Shaping a minibinder against a putative nickel-responsive regulator

The target was a putative nickel-responsive regulator from an unclassified Candidatus Bathyarchaeota archaeon.

Target sequence: MTVISVSLTPELLERLDEFVARSGYSSRSEALRLAVRDSLAQYSLQGRQRGSVMATVTIISATRQSESHAGVMDLRNGFESLIFSNMHIHIEEGYCIEIFLVKGEAEKIMFFISRAKAVHGVREVNYTLTPLDQ

The site lay mostly on beta strands. There the target offered a hydrophobic surface that included Ile60, Phe84, Met87, Ile89, Ile91, Tyr95, Ile97, Ile99 and Leu101, alongside polar Ser85 and Asn86 and a loop running from Thr130 to Gln134.

Starting sequence of the 93-residue binder: MSSSDNDSKMEVKRKGDKLIITIKAKSERSVLMAAISVAELSKIIPVKRIKIKAEDLSPRLKKVAKKLGLDKEYRGKDVPKELPKRILEYLKQ

Folding the sequences together gives this model.
């Protein structure tokens, strides 16, 4: 058995504890282990889709986080060849939304999504994948 | 290499149970991206009504926006069904 330490923001830890309480998991460790397992399984399965794929990737971050804006721009610059278009949306309720329309191989798109989730200050990344038949 | 000609911004204001979305774009790609963005926003922000205004568009781009349904008001629940259909239809021409 291997033990590791992770750093979570206080907000994320509170959300994790609420999830553990509501889901019936026995501990934080159980919830995290299963989440990691499920993320790895989903990443592998979606990355194996054949052919060219189009995806809409929605990145939600806090409005007042200049680091998250810079990180999202660095993400955009690092994946220019994948990005067909993007839209920046500022919402007065204190967060920004960046929407990317990306096209390419599923594995590269899943890598883009994983990098987006890792950007500091990003709260949520949602996506949909559509195999291209046109 | 030219600078990005797909720079566009979307202003979103929430007034009670209505979302007011104003789009400005200088290319067909940006108008299309605005349509996609409205569809995604409707999933994120649950409101009863969504009003879309397409301002400062050239006559050609106003025609594109109209085809994509970006010049009218919707019930919020109708947007996830209507805009994807218009987007797909636009892409097929």
């Amino acid at each position: 058995m291997t033990v590791i330490s992770v750093s979570l923001t206080p907000e994320l830890l509170e959300r994790l504890d609420e999830f553990v309480a509501r889901s019936g998991y026995s501990s934080r460790s159980e919830a995290l282990r299963l989440a990691v397992r499920d993320s790895l399984a989903q990443y592998s399965l979606q990355g194996r889709q054949r052919g060219s794929v189009m995806a809409t990737v929605t990145i939600i971050s806090a409005t007042r986080q200049s680091e998250s804006h810079a990180g999202v721009m660095d993400l955009r610059n690092g994946f220019e060849s994948l990005i067909f278009s993007n839209m920046h949306i500022h919402i007065e309720e204190g967060y920004c939304i960046e929407i990317f329309l990306v096209k390419g191989e599923a594995e590269k798109i899943m890598f883009f999504i994983s990098r987006a989730k890792a950007v500091h200050g990003v709260r949520e990344v949602n996506y949909t994948l559509t195999p291209l038949d046109q | 290499m030219s600078s990005s000609d797909n720079d566009s911004k979307m202003e979103v204001k929430r007034k009670g149970d209505k979302l007011i979305i104003t789009i400005k774009a200088k290319s067909e790609r940006s108008v299309l991206m605005a349509a996609i963005s409205v569809a995604e926003l409707s999933k994120i922000i649950p409101v009863k009504r969504i009003k879309i205004k397409a301002e400062d568009l050239s006559p050609r781009l106003k025609k594109v926006a109209k085809k994509l349904g970006l010049d009218k008001e919707y019930r919020g629940k109708d947007v996830p069904k209507e805009l994807p259909k218009r987007i797909l239809e636009y892409l097929k021409q």

Every structure and binding outcome here was predicted by computer, and none was measured. At the start, the binder's first helix laid Arg29, Met33, Ile36, Ser37, Glu40 and Leu41 against the site, supported by Ser8 in a loop and Met10 on the first strand. All substitutions were in the binder, and each variant was built from, and compared with, the best design so far.

The first variant, V12F with E40P, was predicted to bind worse. Val12 on the binder's first strand had grazed target Ile89 and His90, while Glu40 had rested on target Thr56 and Ile99. The variant had no reliable pose. Proline lacks the backbone hydrogen that a helix uses for bonding, so it may have distorted the main binding helix.

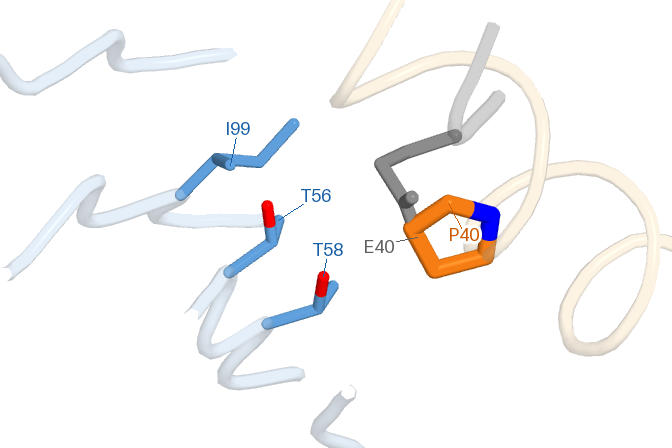
E40P near target Thr56, Thr58 and Ile99, with the old side chain gray, the new one orange and target residues blue. These views use one predicted model apiece and draw its polar contacts as dashes; the text goes by what most predictions agree on, which may be fewer bonds.

M33Y with L91M underperformed in silico. Binder Met33 had lain against target Ser85, Asn86, Met87 and Ile99, whereas Leu91, in the binder's tail, had no lasting contact. The variant could not be placed with confidence. One possible cost was burying tyrosine's hydroxyl without a hydrogen-bonding partner.

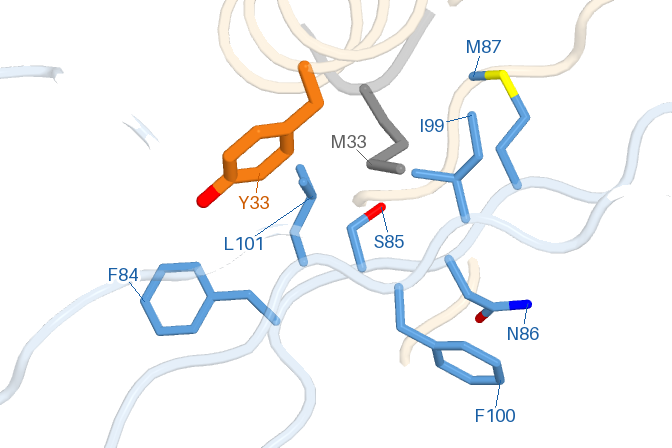
M33Y beside target Ser85, Met87, Ile99 and Leu101.

S8P with M33F greatly improved predicted binding, and both were carried forward. The binder shifted, and Phe33 kept methionine's partners while also reaching target Phe100 and Leu101. Pro8 lay on target Met87, as serine had, and binder Asp7 gained a hydrogen bond to target Ser85, although Glu40 left target Thr56. The phenyl ring plausibly covered the hydrophobic surface more fully while proline stiffened the loop, but their contributions could not be separated.

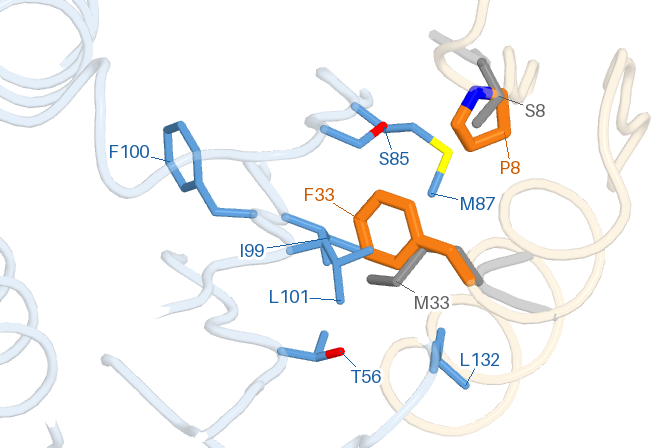
M33F and S8P near target Met87, Ile99, Phe100 and Leu101, with the old binder laid onto the new pose.

M10I with F33D was predicted to be severely damaging. Binder Met10 had touched target Met87 and Ile89, next to the patch covered by Phe33. No dependable complex emerged. Aspartate is short and charged, and costly to strip of water, so it probably suited this greasy surface poorly.

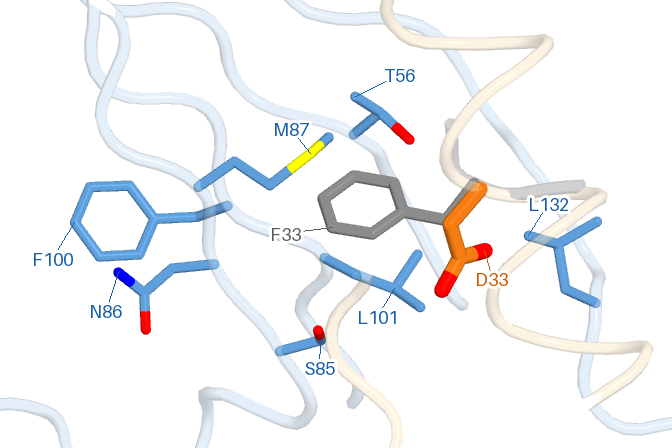
F33D near target Ser85, Met87 and Leu101, with the variant laid onto the earlier pose.

D7S with V12L was expected to reduce affinity sharply. In the best design so far, Asp7 hydrogen-bonded to target Ser85, and Val12 sat against target Ile89 and Ile91. The variant's placement was uncertain. Serine may have been too short to keep the bond, or leucine too bulky for valine's space.

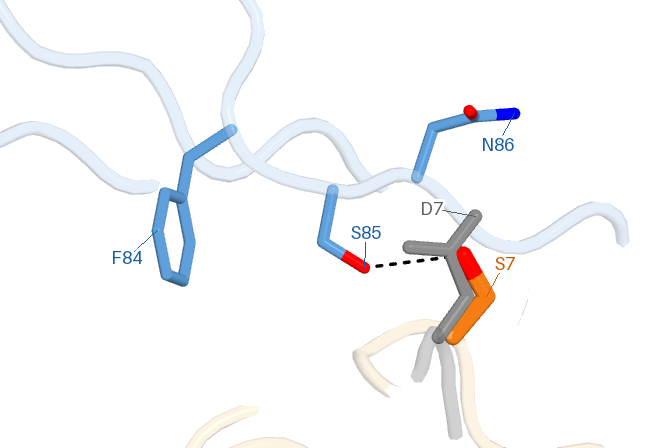
D7S beside target Phe84, Ser85 and Asn86.

Predicted binding fell steeply with D7F and A34R. Phe7 gave up the bond to target Ser85 and met target Met73 instead. Arg34, on the first helix, pressed on target Met87, which alanine had only brushed. The binder moved and Phe33 lost target Ile99, suggesting that the larger side chains made their contacts at the expense of a better overall fit.

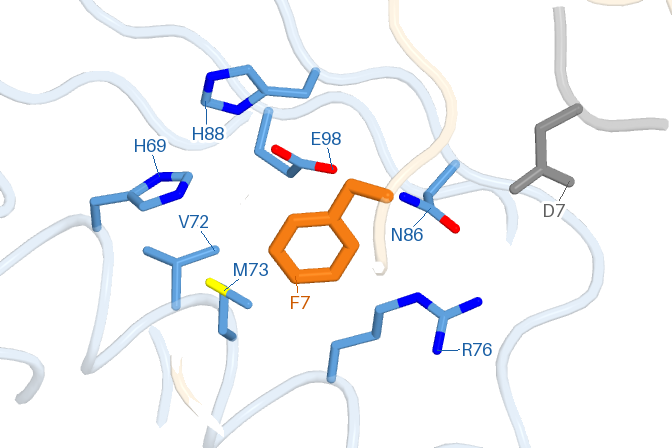
D7F near target Met73, Arg76 and Asn86, with the old binder laid onto the new pose.

N6Q with I87A outperformed the best design so far in silico, and both were kept. Neither binder position, 6 in the opening loop or 87 in the third helix, touched the target consistently before or after. The contacts did not explain the gain.

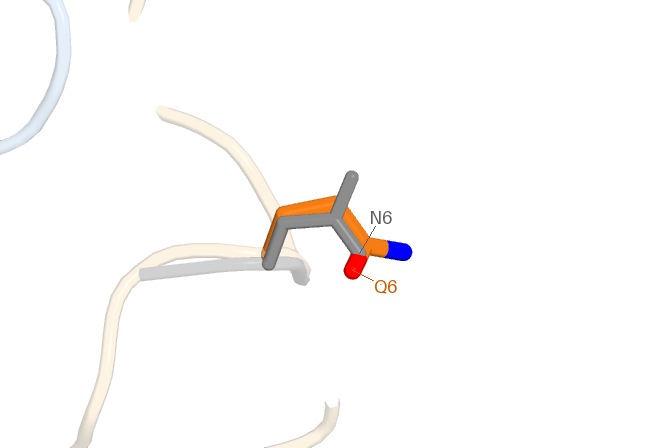
N6Q, with no target residue close enough to be drawn.

The variant carrying E82K and L91P was predicted to bind far worse. Position 82, in the binder's third helix, made no stable contact with either charge. Leu91 had by now come to rest on target Leu132, whereas Pro91 met target Met54 and Phe84 in a shifted pose. Phe33 lost target Phe100, Ile36 lost target Thr130 and Ser37 lost target Ile99, so the first helix may have been less well seated.

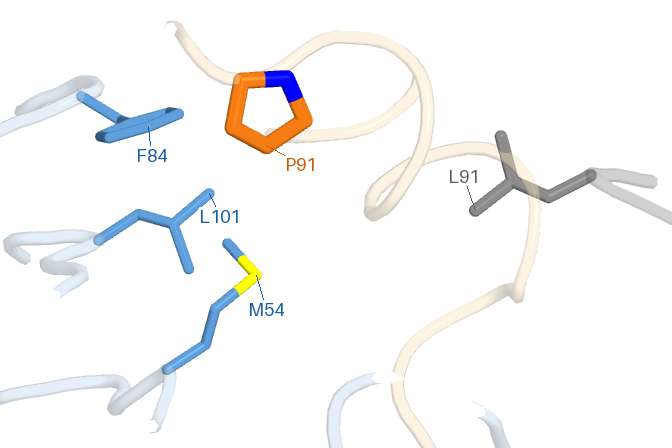
L91P near target Met54, Phe84 and Leu101, with the old binder laid onto the new pose.

P8F with V12T strongly reduced predicted binding. Binder Pro8 had leaned on target Met87, and Val12 on target Ile89 and Ile91. No trustworthy pose remained. Phenylalanine may have crowded the loop, while threonine, though shaped like valine, would have brought a hydroxyl to a nonpolar contact.

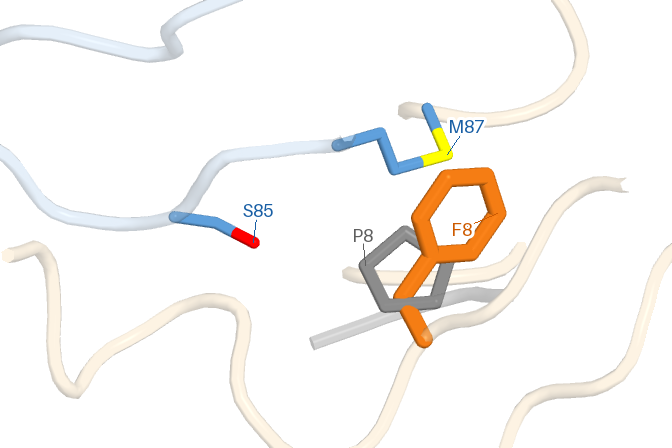
P8F near target Ser85 and Met87, with the variant laid onto the earlier pose.

P8Q with R29E underperformed by a wide margin in silico. Gln8 stayed on target Met87 and, as the binder moved, formed backbone hydrogen bonds with target Asn86 and His88. Binder Gln6 and Met10 gained backbone bonds too. However, Asp7 lost target Ser85, and Glu29 did not keep arginine's contacts with target Phe84 and Leu101. The added hydrogen bonds apparently could not make up for the arrangement they replaced.

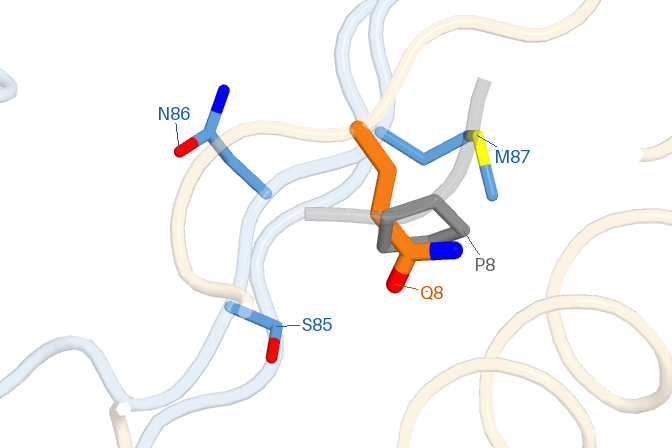
P8Q beside target Ser85, Asn86 and Met87, with the old binder laid onto the new pose.

Together, D7S, F33L and L41H were predicted to be highly damaging. They altered the binder's hydrogen bond partner for target Ser85, its central aromatic ring, and a leucine that had lain on target Ile89 and Ile97. No binding mode was well supported. Leucine offers less surface than phenylalanine, and histidine is more polar than leucine, so hydrophobic contact may have suffered at both helix positions.

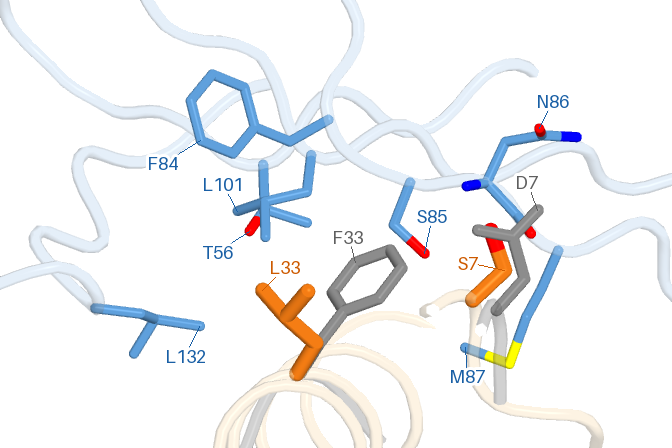
F33L and D7S near target Ser85, Met87 and Leu101, with the variant laid onto the earlier pose.

M10F, R29I and I44W were expected to lower affinity greatly. Met10 had contacted target Met87 and Ile89, Arg29 target Phe84 and Leu101, and Ile44, late in the first helix, target Ile60 and Ile97. The variant found no convincing position. Its new side chains were all hydrophobic, but the large rings may not have fitted where slimmer chains had.

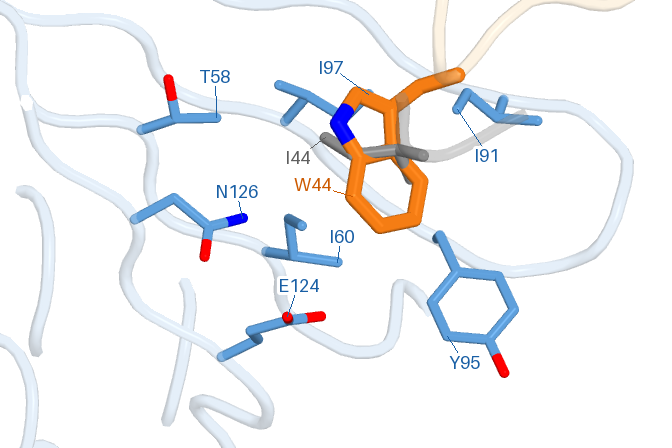
I44W among target Ile60, Ile91, Tyr95 and Ile97.

With D7P and F33Y, predicted binding was much reduced. Proline removed the side chain that bonded to target Ser85, and tyrosine added a hydroxyl to the ring lying on target Met87, Ile99 and Leu101. As with the earlier Tyr33 variant, the pose was unresolved. This hinted that the hydroxyl was unwelcome, though tyrosine was never tried alone.

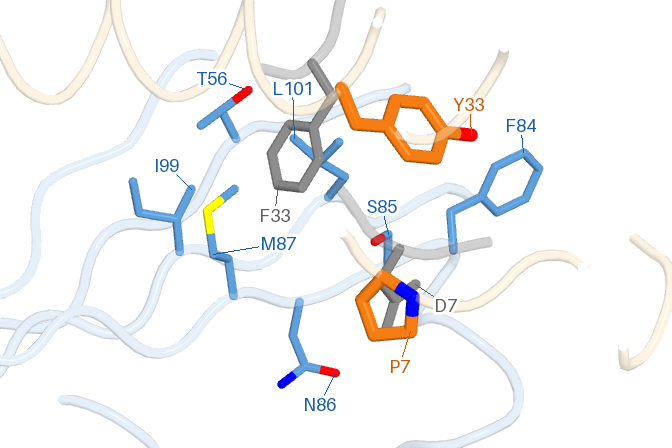
F33Y and D7P near target Ser85, Met87, Ile99 and Leu101.

The combination of M1A, D7P and F33M was predicted to bind much worse. Ala1 lost a faint contact with target Arg76, and Pro7 only skimmed target Asn86, with no bond to target Ser85. Met33 returned to its starting partners, short of target Phe100 and Leu101. The binder shifted, regaining some original contacts, but Val12 left target Ile89 and Ile91. Retaining Pro8 was thus not enough to hold the pose.

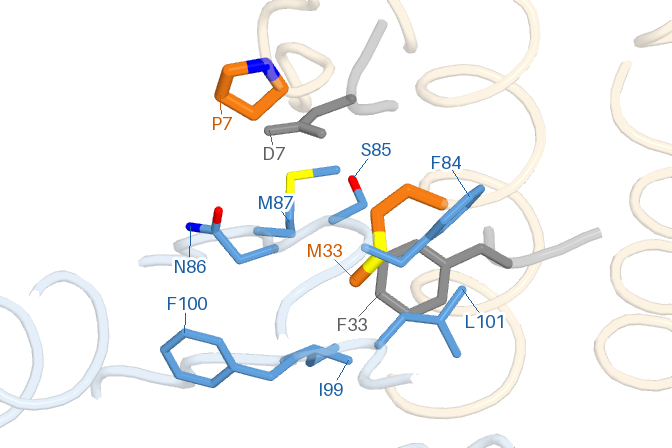
F33M and D7P near target Ser85, Asn86, Phe100 and Leu101.

D7N with E40K underperformed badly in silico. Asn7 preserved the hydrogen bond to target Ser85 and added one to the backbone of target Asn86. Lys40 bonded to target Thr128, which glutamate had scarcely reached, while binder Ser37 lost target Ile99. These contacts did not account for so large a drop. Both substitutions made the binder more positive, which may have mattered.

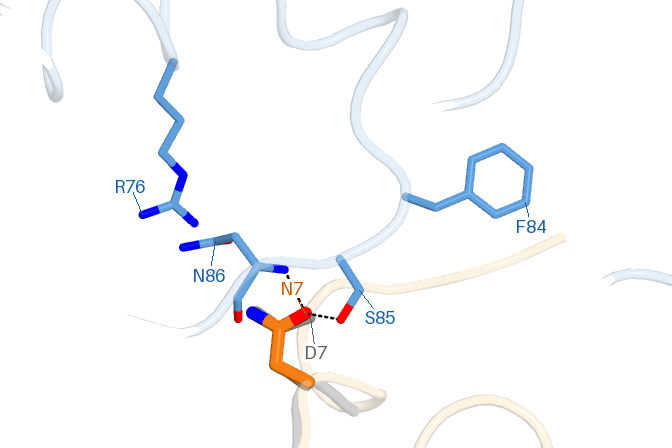
D7N near target Arg76, Phe84, Ser85 and Asn86.

R29V with E40L was predicted to be very damaging. Binder Arg29 had lain along target Phe84 and Leu101, and Glu40 had sat just within reach of target Thr56, Thr58 and Thr128. Leucine may have matched those polar neighbors poorly, but without a credible pose the cause stayed unclear.

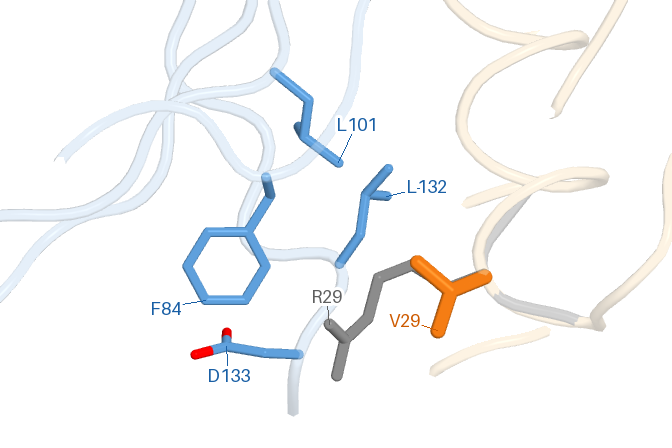
R29V near target Phe84, Leu101 and Leu132, with the variant laid onto the earlier pose.

S2N, R29V and L91P were expected to enhance affinity, and all were carried forward. Position 2, in the opening loop, remained without a regular partner. Val29 kept target Phe84 but not Leu101, and Pro91 released target Leu132. Nearby, binder Lys92 took up target Leu132, and Leu88 gained target Thr130. Asp7 now held target Ser85 through a backbone hydrogen bond, and Met10 lost target Ile89. A better-seated binder tail may explain the gain. R29V and L91P had each appeared in a variant predicted to bind far worse, which shows why a combined result cannot be assigned to each of its parts.

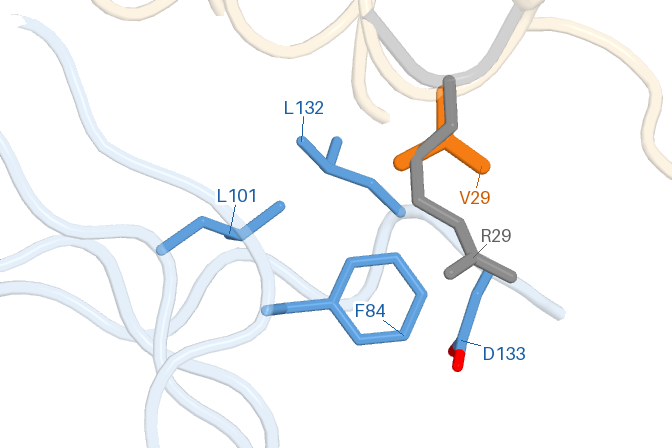
R29V near target Phe84, Leu101, Leu132 and Asp133.

I44A, I45N and L88M cut predicted binding heavily. Binder Ile44 had covered target Ile60, Tyr95 and Ile97, Ile45 just beyond the helix had met target Ile91, and Leu88 in the third helix had touched target Thr130 and Pro131. The complex could no longer be modelled reliably. Shrinking one isoleucine and making the other polar probably stripped hydrophobic contact from this end of the interface.

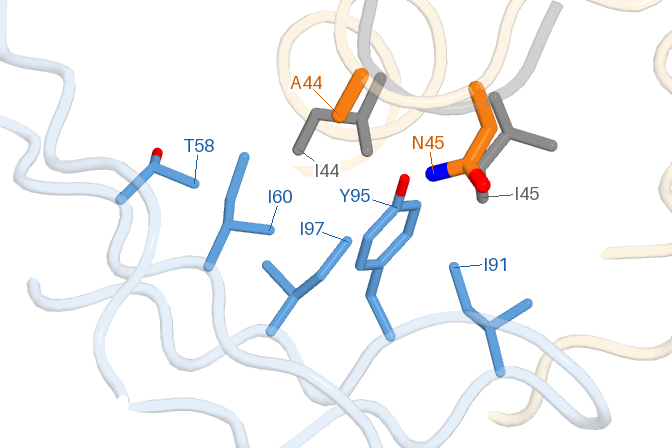
I44A and I45N near target Ile60, Ile91, Tyr95 and Ile97.

The best design overall carried S2N, N6Q, S8P, R29V, M33F, I87A and L91P. It was predicted to bind far better than the start, and its interface was modelled with confidence.

Final sequence: MNSSDQDPKMEVKRKGDKLIITIKAKSEVSVLFAAISVAELSKIIPVKRIKIKAEDLSPRLKKVAKKLGLDKEYRGKDVPKELPKRALEYPKQ

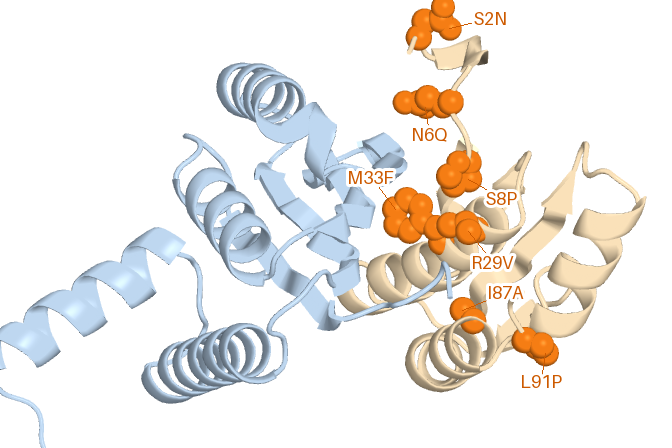
The whole final complex, with the target pale blue, the binder pale orange and the side chains that differ from the start as orange spheres.

The predictions favored a hydrophobic helix face laid across the target's strands. At its center was Phe33, against target Ser85, Met87, Ile99, Phe100 and Leu101. Aliphatic side chains completed it: Val29 on target Phe84, Leu32 and Ile36 on target Leu132, and Leu41, Ile44 and neighboring Ile45 on the target's isoleucine-rich patch. Beside the helix, the favored binder had Pro8 and Met10 on target Met87, a compact Val12 on target Ile89 and Ile91, and Asp7 at target Ser85. Binder Leu88 and Lys92 rested on the target's terminal loop.

The predictions disfavored variants with a smaller or more polar residue at binder position 33, any tested replacement of Asp7, Val12 or Glu40, large rings at 8, 10 or 44, or small or polar residues at 41, 44 and 45. Extra hydrogen bonds did not by themselves signal better predicted binding. Because no substitution was made alone, these preferences were inferred from combinations, and they were best supported where several variants agreed.